# Refining a minibinder against a bacterial endonuclease

The starting design was a 92-residue minibinder directed at an endonuclease from the Terrabacteria group. All structures and outcomes described here were computed, not measured, and real binding may differ.

Target sequence: MPKNYFERKAKKLKELGDQGLLYKAQNPVSRDPNITKQYRQDMIKRIWKQYGKGNPVFAKKLIKRITSDMQPDHVWELQLGGPDTVKNLKFLDTFTNWHIGVKQIRPQIRDLPTGTKIKIKIDMGG

Starting design: QEEEDEDEYEILISDNDENYFGYGLLSEEEKKEYKKKYKKYLKFLNTPAGKIQQILEQLFLEYFDNPKAFKKLQAEFLALTEELEEEEEEEQ

Structure prediction before any mutation:
């Protein structure tokens, strides 16, 4: 699992928890798929703006990979009360996101009452 | 401080693989799913598609902060996409 991807997301979640902002959200969480679509469109526009004139081959290939192979992910987990907004999206390695969200967070909050305040403890083995 | 423990619940997030404390909280079905997906992910990482995915986020981070590192990643990305395209053609 890439260390920098894990560390970025885990530290942000810990910071939010220390601010008292994390809580067990209602399950199932509601999300608007147009938010993810907008994030991808904004990234496509940035790539064309920067590279479309000077390096169109690179721009086309990058866009193909982003639109085909990557999924934006909520940095502040929806299950922990995160907003469903473009500003809360970043690309994350899919395994790391699944590991943190599905295999670590979800089992630990599964049986908590909705609204339970959550704090994060980070363990980095090395 | 005496009331904080009743109002808050602490959860653990770890960068460890399947042999970690959080793994022990998984059901037997969840452990099977984790092992299967982890194996598949390790194999995927060694393919051109997996290598491309690993550098895509770095391309965005390096793009804004380090133009020299970006140039190397850009060249690596282009080589990997060419390799992937050749593999896709051979499958047809």
């Amino acid at each position: 699992m890439p260390k920098n991807y894990f560390e970025r997301k885990a530290k942000k979640l810990k910071e939010l928890g220390d601010q008292g902002l994390l809580y067990k959200a209602q399950n199932p969480v509601s999300r608007d798929p147009n938010i993810t679509k907008q994030y991808r469109q904004d990234m496509i526009k940035r790539i064309w703006k920067q590279y479309g004139k000077g390096n169109p081959v690179f721009a086309k290939k990058l866009i193909k990979r982003i639109t085909s192979d990557m999924q934006p992910d909520h940095v502040w987990e929806l299950q922990l009360g995160g907003p469903d907004t473009v500003k809360n999206l970043k690309f994350l390695d899919t395994f790391t996101n699944w590991h943190i969200g599905v295999k670590q967070i979800r089992p630990q909050i599964r049986d908590l009452p909705t609204g339970t305040k959550i704090k994060i403890k980070i363990d980095m083995g090395g | 401080q005496e009331e904080e423990d009743e109002d808050e619940y602490e959860i653990l997030i770890s960068d460890n693989d399947e042999n970690y404390f959080g793994y022990g909280l998984l059901s037997e079905e969840e452990k099977k799913e984790y092992k299967k997906k982890y194996k598949k992910y390790l194999k995927f990482l060694n393919t051109p598609a997996g290598k491309i995915q690993q550098i895509l986020e770095q391309l965005f981070l390096e793009y804004f902060d380090n133009p020299k590192a970006f140039k190397k990643l850009q060249a690596e990305f282009l080589a990997l996409t060419e390799e992937l395209e050749e593999e896709e053609e051979e499958e047809q």

The binder's strand paired with the target strand running from Lys117 to Asp123. Its first helix lay against target Phe95 and Trp98, while its second and third helices covered a helical surface bearing target Ile47, Phe58, Leu62 and Arg65. Each trial altered the current lead, initially this design.

## Trial 1

Binder Glu30, which grazed target Lys103, was changed to Lys, and Phe77, which packed against target Phe58, Lys61, Leu62 and Arg65, to Tyr. The pair lowered predicted affinity.

Lys30 made no lasting contact, and Tyr77 retained only Phe58. The added hydroxyl may have fitted poorly, although placing a positive charge near Lys103 could also have contributed.

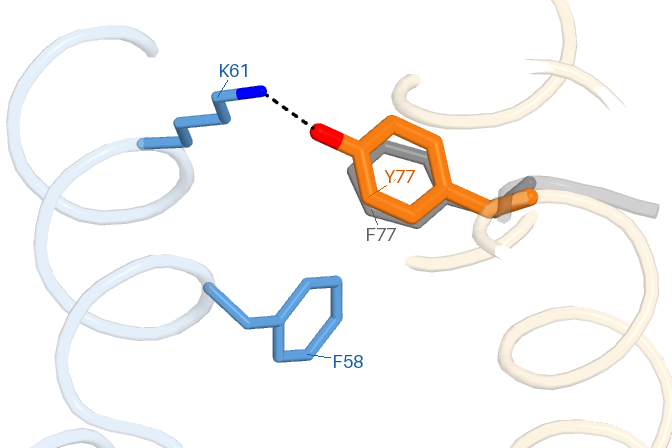
Phe77 to Tyr beside target Phe58 and Lys61, with the old binder overlaid on the new pose; in close-ups, old side chains are gray, new ones orange and target residues blue. In every panel, a dashed line is a polar contact in that particular model; the description keeps to bonds found in a majority of the models.

## Trial 2

Binder Leu12 touched target Lys121 and hydrogen-bonded through its backbone to Gln108, while Leu59 brushed target Leu62. Introducing Leu12 to Ile and Leu59 to Ala gave essentially no shift in predicted binding, and the lead stood.

Ile12 preserved both interactions and Ala59 lost touch with the target, suggesting that neither leucine was essential in this pose.

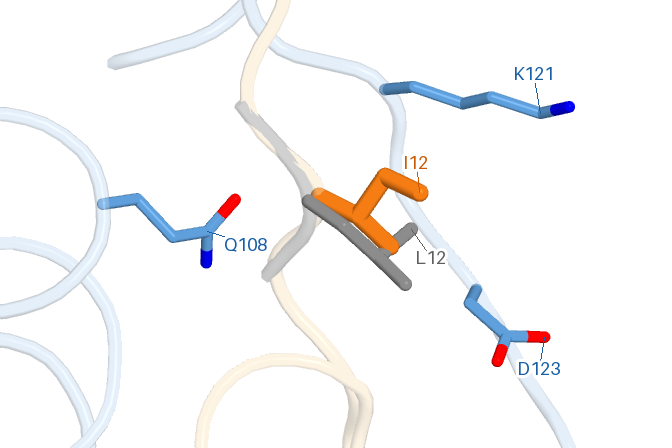
Leu12 to Ile near target Gln108, Lys121 and Asp123.

## Trial 3

The substitutions were Tyr34 to Trp, Phe77 to Ala and Leu84 to Met. Tyr34 had rested on target Phe95, Trp98 and Lys103, Phe77 on the patch around target Phe58, and Leu84 on target Arg65. Relative to the current lead, computed affinity was lowered.

No reliable pose emerged. Removing the ring at 77 plausibly left a gap, but the three effects could not be separated.

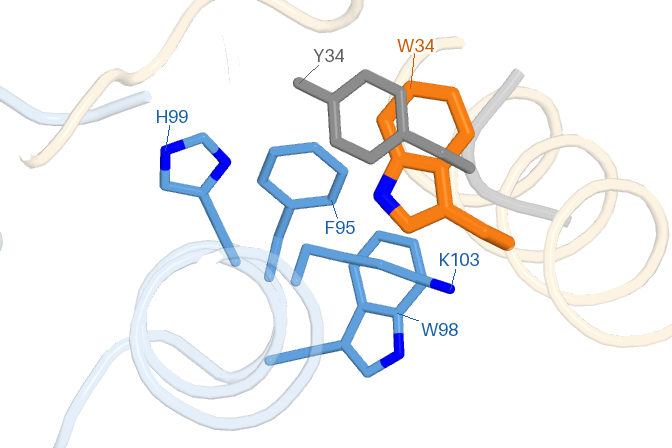
Tyr34 to Trp, overlaid on the earlier pose, with target Phe95, Trp98 and Lys103.

## Trial 4

Binder Glu8, salt-bridged to target Lys119, was changed to Lys. Asp15, which touched target Phe6 and Met124 and bonded to the backbones of Asp123 and Gly125, was changed to Glu. In the model, the variant bound about as favorably as the current lead and was not retained.

Lys8 traded its salt bridge for a hydrogen bond to the backbone of target Gly17. Glu15 lost Gly125 but reached target Lys3. These exchanges may have balanced.

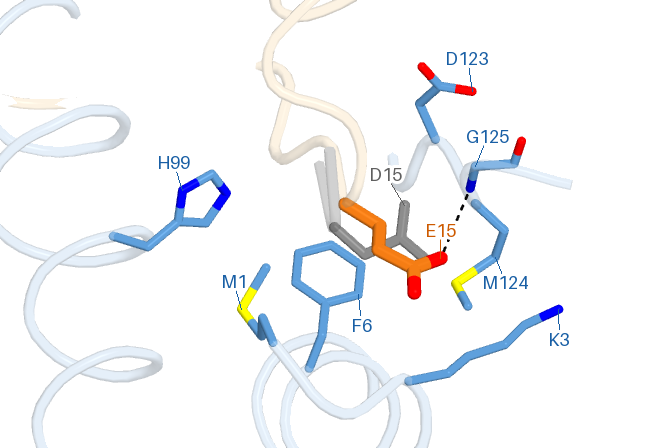
Asp15 to Glu near target Lys3, Phe6, Asp123 and Met124.

## Trial 5

Binder Ile13 nestled among target Phe6, Ile100, Ile105 and Ile120, and Ser14 hydrogen-bonded to target His99, Gln104 and Asp123. The modeling suggested that Ile13 to His with Ser14 to His greatly loosened binding.

The binder could not be placed with confidence. A polar imidazole probably suited the greasy site at 13 poorly, though His14 may have shared responsibility.

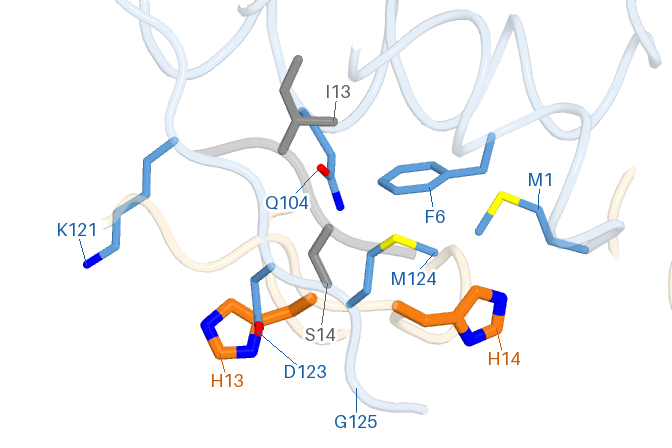
Ile13 to His and Ser14 to His, overlaid on the earlier pose, near target Phe6, Gln104 and Asp123.

## Trial 6

This trial combined Ile11 to Asp, Thr81 to Trp and Leu84 to Gln. Ile11 had packed among target Ile105, Ile109, Ile118 and Ile120, and the other two against target Arg65. Together, the substitutions sharply lowered predicted affinity.

The resulting pose was uncertain. Burying a carboxylate among isoleucines is costly, making Asp11 the likeliest cause, although it was never tested alone.

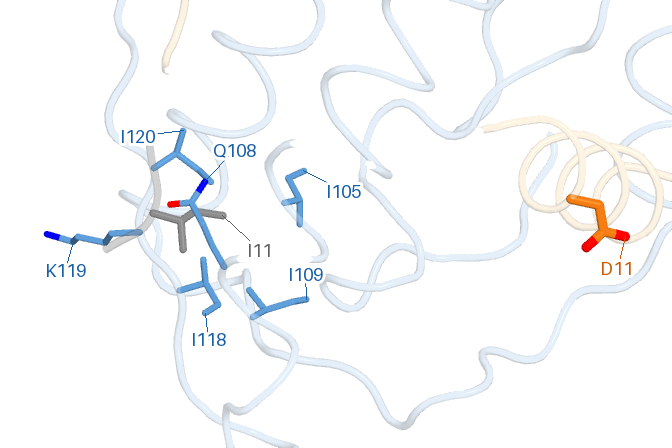
Ile11 to Asp, overlaid on the earlier pose, among target Ile105, Ile109, Ile118 and Ile120.

## Trial 7

Binder Glu10 and Leu12 both touched target Lys121, and Glu30 lay at the fringe of target Lys103. Introducing Glu10 to Asp, Leu12 to Tyr and Glu30 to Asp brought a decline in predicted binding.

Asp10 and Tyr12 kept their predecessors' contacts, and Asp30 even formed a salt bridge with Lys103. Binder Tyr34 left target Phe95, but it had also done so harmlessly in trial 2, so the contacts offered no clear explanation.

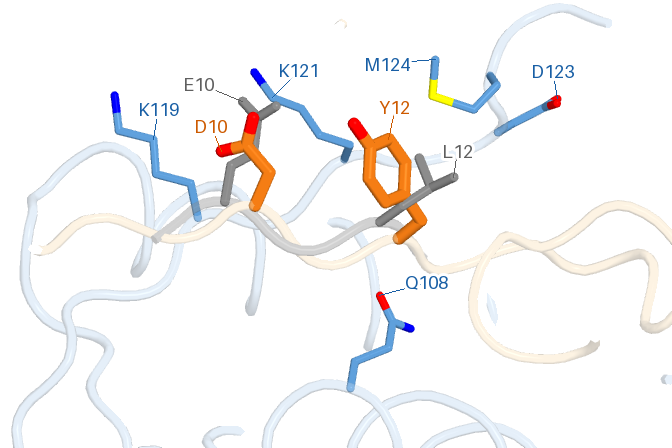
Leu12 to Tyr and Glu10 to Asp near target Gln108, Lys119 and Lys121.

## Trial 8

The next pair was Ser14 to Glu and Glu57 to Ile. Ser14 had hydrogen-bonded to target His99, Gln104 and Asp123, while Glu57 touched target Tyr5 and formed a salt bridge with Arg8. Computed affinity was raised, and the variant became the current lead.

Ile57 gave up the salt bridge but packed against target Tyr5, Leu92 and Asp93. Glu14 lost hydrogen bonds and sat near the like-charged Asp123, so nonpolar packing at 57 seemed the more probable source of the gain.

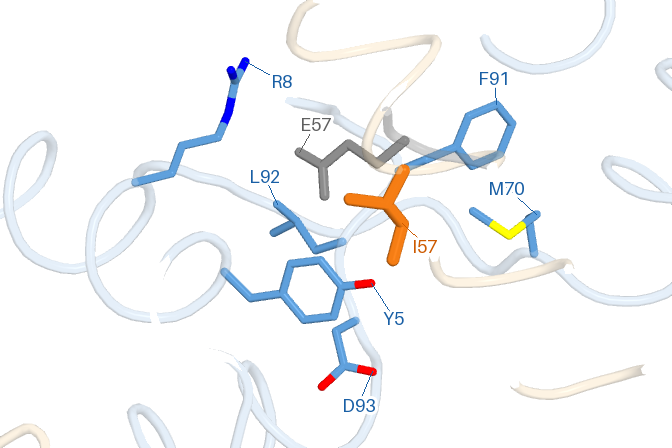
Glu57 to Ile near target Tyr5, Arg8, Leu92 and Asp93.

## Trial 9

Here the substitutions were Ile13 to Lys, Gln54 to Leu and Gln74 to Tyr. Ile13 had occupied the hydrophobic site beside target Phe6, while Gln54 touched target Tyr5 and Gln74 touched target Phe58. In the model, this variant bound far less favorably than the current lead.

No dependable pose was found. Together with trial 5, this hinted that the site at 13 disfavored charged or strongly polar groups, though neither trial isolated that position.

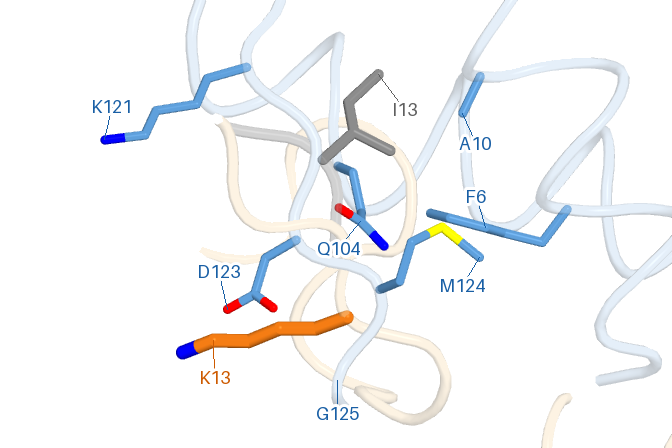
Ile13 to Lys, overlaid on the earlier pose, near target Phe6, Ala10 and Gln104.

## Trial 10

Binder Tyr34 and Tyr38 both leaned on target Phe95, with Tyr34 also hydrogen-bonding to His99, and Ile57 lay against target Tyr5, Leu92 and Asp93. Modeling indicated that Tyr34 to Trp, Tyr38 to Phe and Ile57 to Trp together loosened binding severely.

The placement was again unreliable. Tryptophan may have been too bulky at 57, at 34, or at both.

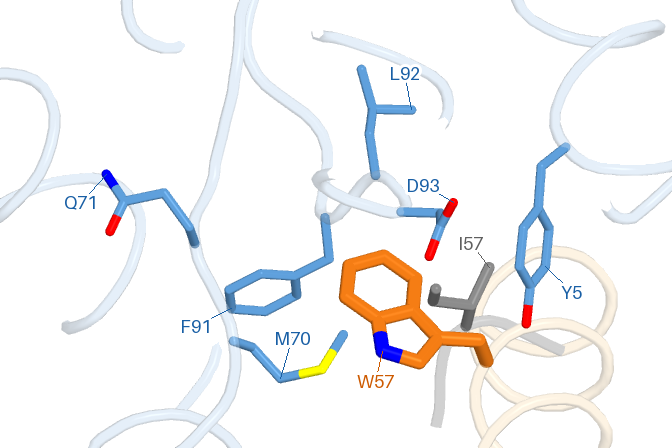
Ile57 to Trp, overlaid on the earlier pose, near target Tyr5, Met70, Leu92 and Asp93.

## Trial 11

This trial joined Glu10 to His, Leu56 to Thr and Leu61 to Glu. Glu10 had touched target Lys121, Leu56 target Arg65 and Met70, and Leu61 target Arg8. The combination raised predicted affinity and became the current lead.

His10 moved to target Lys119, and Thr56 packed against target Leu62 and Met70. Glu61 formed a salt bridge with target Lys90, while the unchanged binder Glu62 gained one with Arg8. Better charge pairing along this basic edge was a plausible explanation.

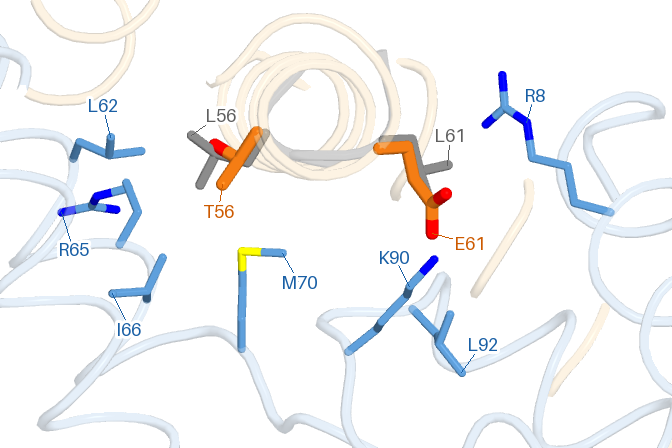
Leu56 to Thr and Leu61 to Glu near target Arg8, Leu62, Met70 and Lys90.

## Trial 12

Binder Glu14 sat beside target Asp123, and Asp17 hydrogen-bonded to the backbone of target Met1. Introducing Glu14 to Tyr and Asp17 to Tyr produced no appreciable shift in predicted binding, leaving the lead in place.

Tyr14 removed the like-charge pairing, and Tyr17 reached target His99 and Lys103. However, binder Tyr20 and Leu26 lost those same partners, so the new packing may merely have replaced the old.

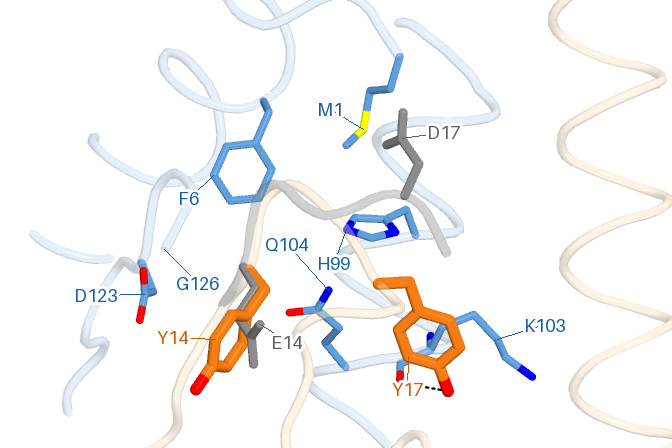
Glu14 to Tyr and Asp17 to Tyr near target Met1, His99, Lys103 and Asp123.

## Trial 13

The substitutions were His10 to Tyr, Ile13 to Leu and Tyr34 to Lys. His10 had touched target Lys119, Ile13 the site around target Phe6, and Tyr34 target Phe95, Trp98, His99 and Lys103. Computed affinity was neither clearly raised nor lowered, and none was carried forward.

Tyr10 added target Lys121, and Leu13 stayed against Phe6, Ile100 and Ile120. Lys34 still touched Trp98 and hydrogen-bonded to His99, suggesting that a ring was dispensable there.

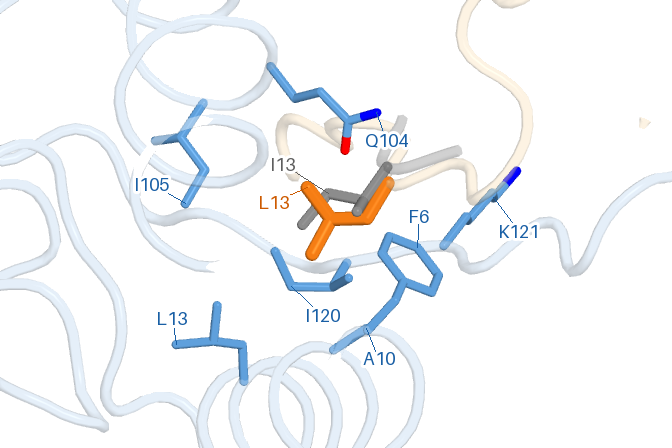
Ile13 to Leu among target Phe6, Ala10, Gln104 and Ile120.

## Trial 14

Binder Ile13, seated among target Phe6, Ile100, Ile105 and Ile120, was changed to Tyr. Gln74, which touched target Phe58 and hydrogen-bonded to Asn55, was changed to Met. In the model, the variant bound more favorably and became the current lead.

Tyr13 packed against target Phe6 and Ile122, keeping its backbone pairing with Asp123 but losing that with Lys121. Met74 spread across target Tyr51, Asn55 and Phe58. Either the large ring or the flexible nonpolar methionine could have improved the fit to these aromatic surfaces.

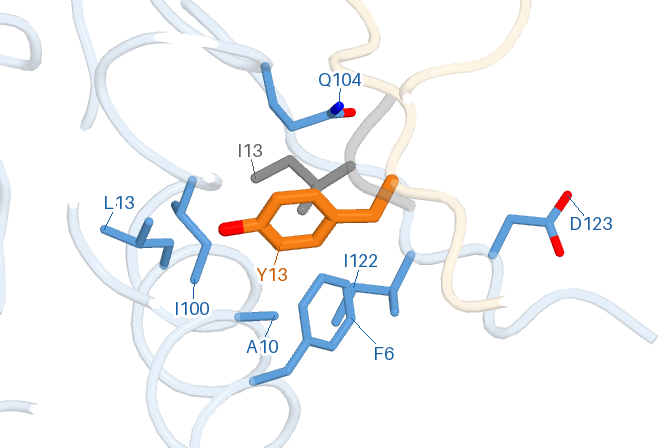
Ile13 to Tyr near target Phe6, Ile122 and Asp123.

## Trial 15

Binder Leu59 now packed against target Tyr51, Phe58 and Leu62, whereas Asp15 and Tyr63 only skimmed target Gly125 and Tyr51, respectively. The modeled complex suggested that Asp15 to Ser, Leu59 to Glu and Tyr63 to Glu loosened binding.

Ser15 remained marginal, Glu63 touched target Gln50, and Glu59 kept only Phe58. Alanine had been tolerated at 59 when that position was peripheral, but a charge on this hydrophobic patch was probably less acceptable.

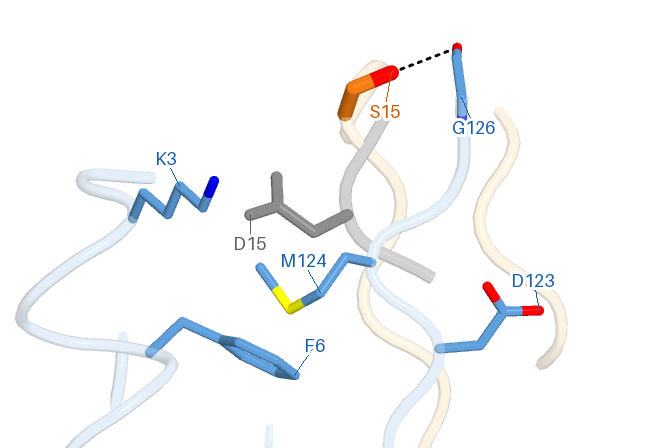
Asp15 to Ser near target Phe6, Asp123 and Met124.

## Trial 16

Binder Asp15, in slight contact with target Gly125, was changed to Glu. Tyr41, which packed against target Pro2, Asp93 and Phe95 and hydrogen-bonded to Asp93, was changed to Val. The pair lowered predicted affinity.

Glu15 made no stable contact, Val41 retained only Phe95, and the binder shifted, losing the salt bridge from its Glu61 to target Lys90. Since Glu15 had appeared in a neutral variant in trial 4, losing tyrosine's reach and hydroxyl was the likelier cause.

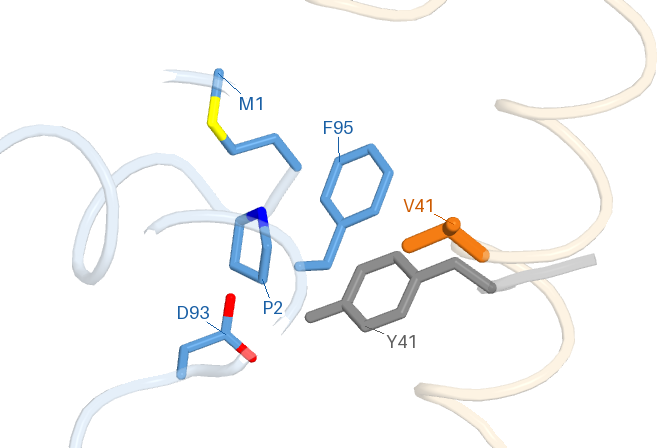
Tyr41 to Val near target Pro2, Asp93 and Phe95.

## The final design and what the target favored

The best design was that of trial 14, which had a confidently modeled interface and was predicted to bind far better than the start. It carried Glu10 to His, Ile13 to Tyr, Ser14 to Glu, Leu56 to Thr, Glu57 to Ile, Leu61 to Glu and Gln74 to Met.

Final design: QEEEDEDEYHILYEDNDENYFGYGLLSEEEKKEYKKKYKKYLKFLNTPAGKIQQITIQLFEEYFDNPKAFKKLMAEFLALTEELEEEEEEEQ

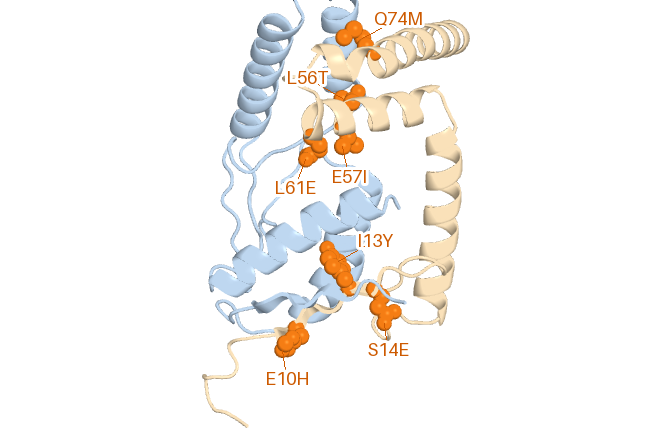
The final complex, with the target pale blue, the binder pale orange and side chains that differ from the start as orange spheres.

Because substitutions came in groups, preferences at single positions remained inferences. The predictions favored a binder strand paired with target Lys119 to Asp123, with a hydrophobic residue at 11 and isoleucine, leucine or tyrosine at 13. On the first helix, they favored keeping Tyr41 against target Asp93 and Phe95.

Across the other helices, the favored design used compact Ile57 beside target Tyr5, and nonpolar Leu59, Met74 and Phe77 around target Phe58. Binder Phe60, never varied, packed among target Met43, Ile47, Ile66 and Phe91. At the rim, binder Glu61, Glu62 and Glu85 paired with target Lys90, Arg8 and Lys61, respectively.

The predictions argued against charge at binder positions 11, 13 and 59, histidine at 13, tryptophan at 34 or 57, and replacing Tyr41 or Phe77.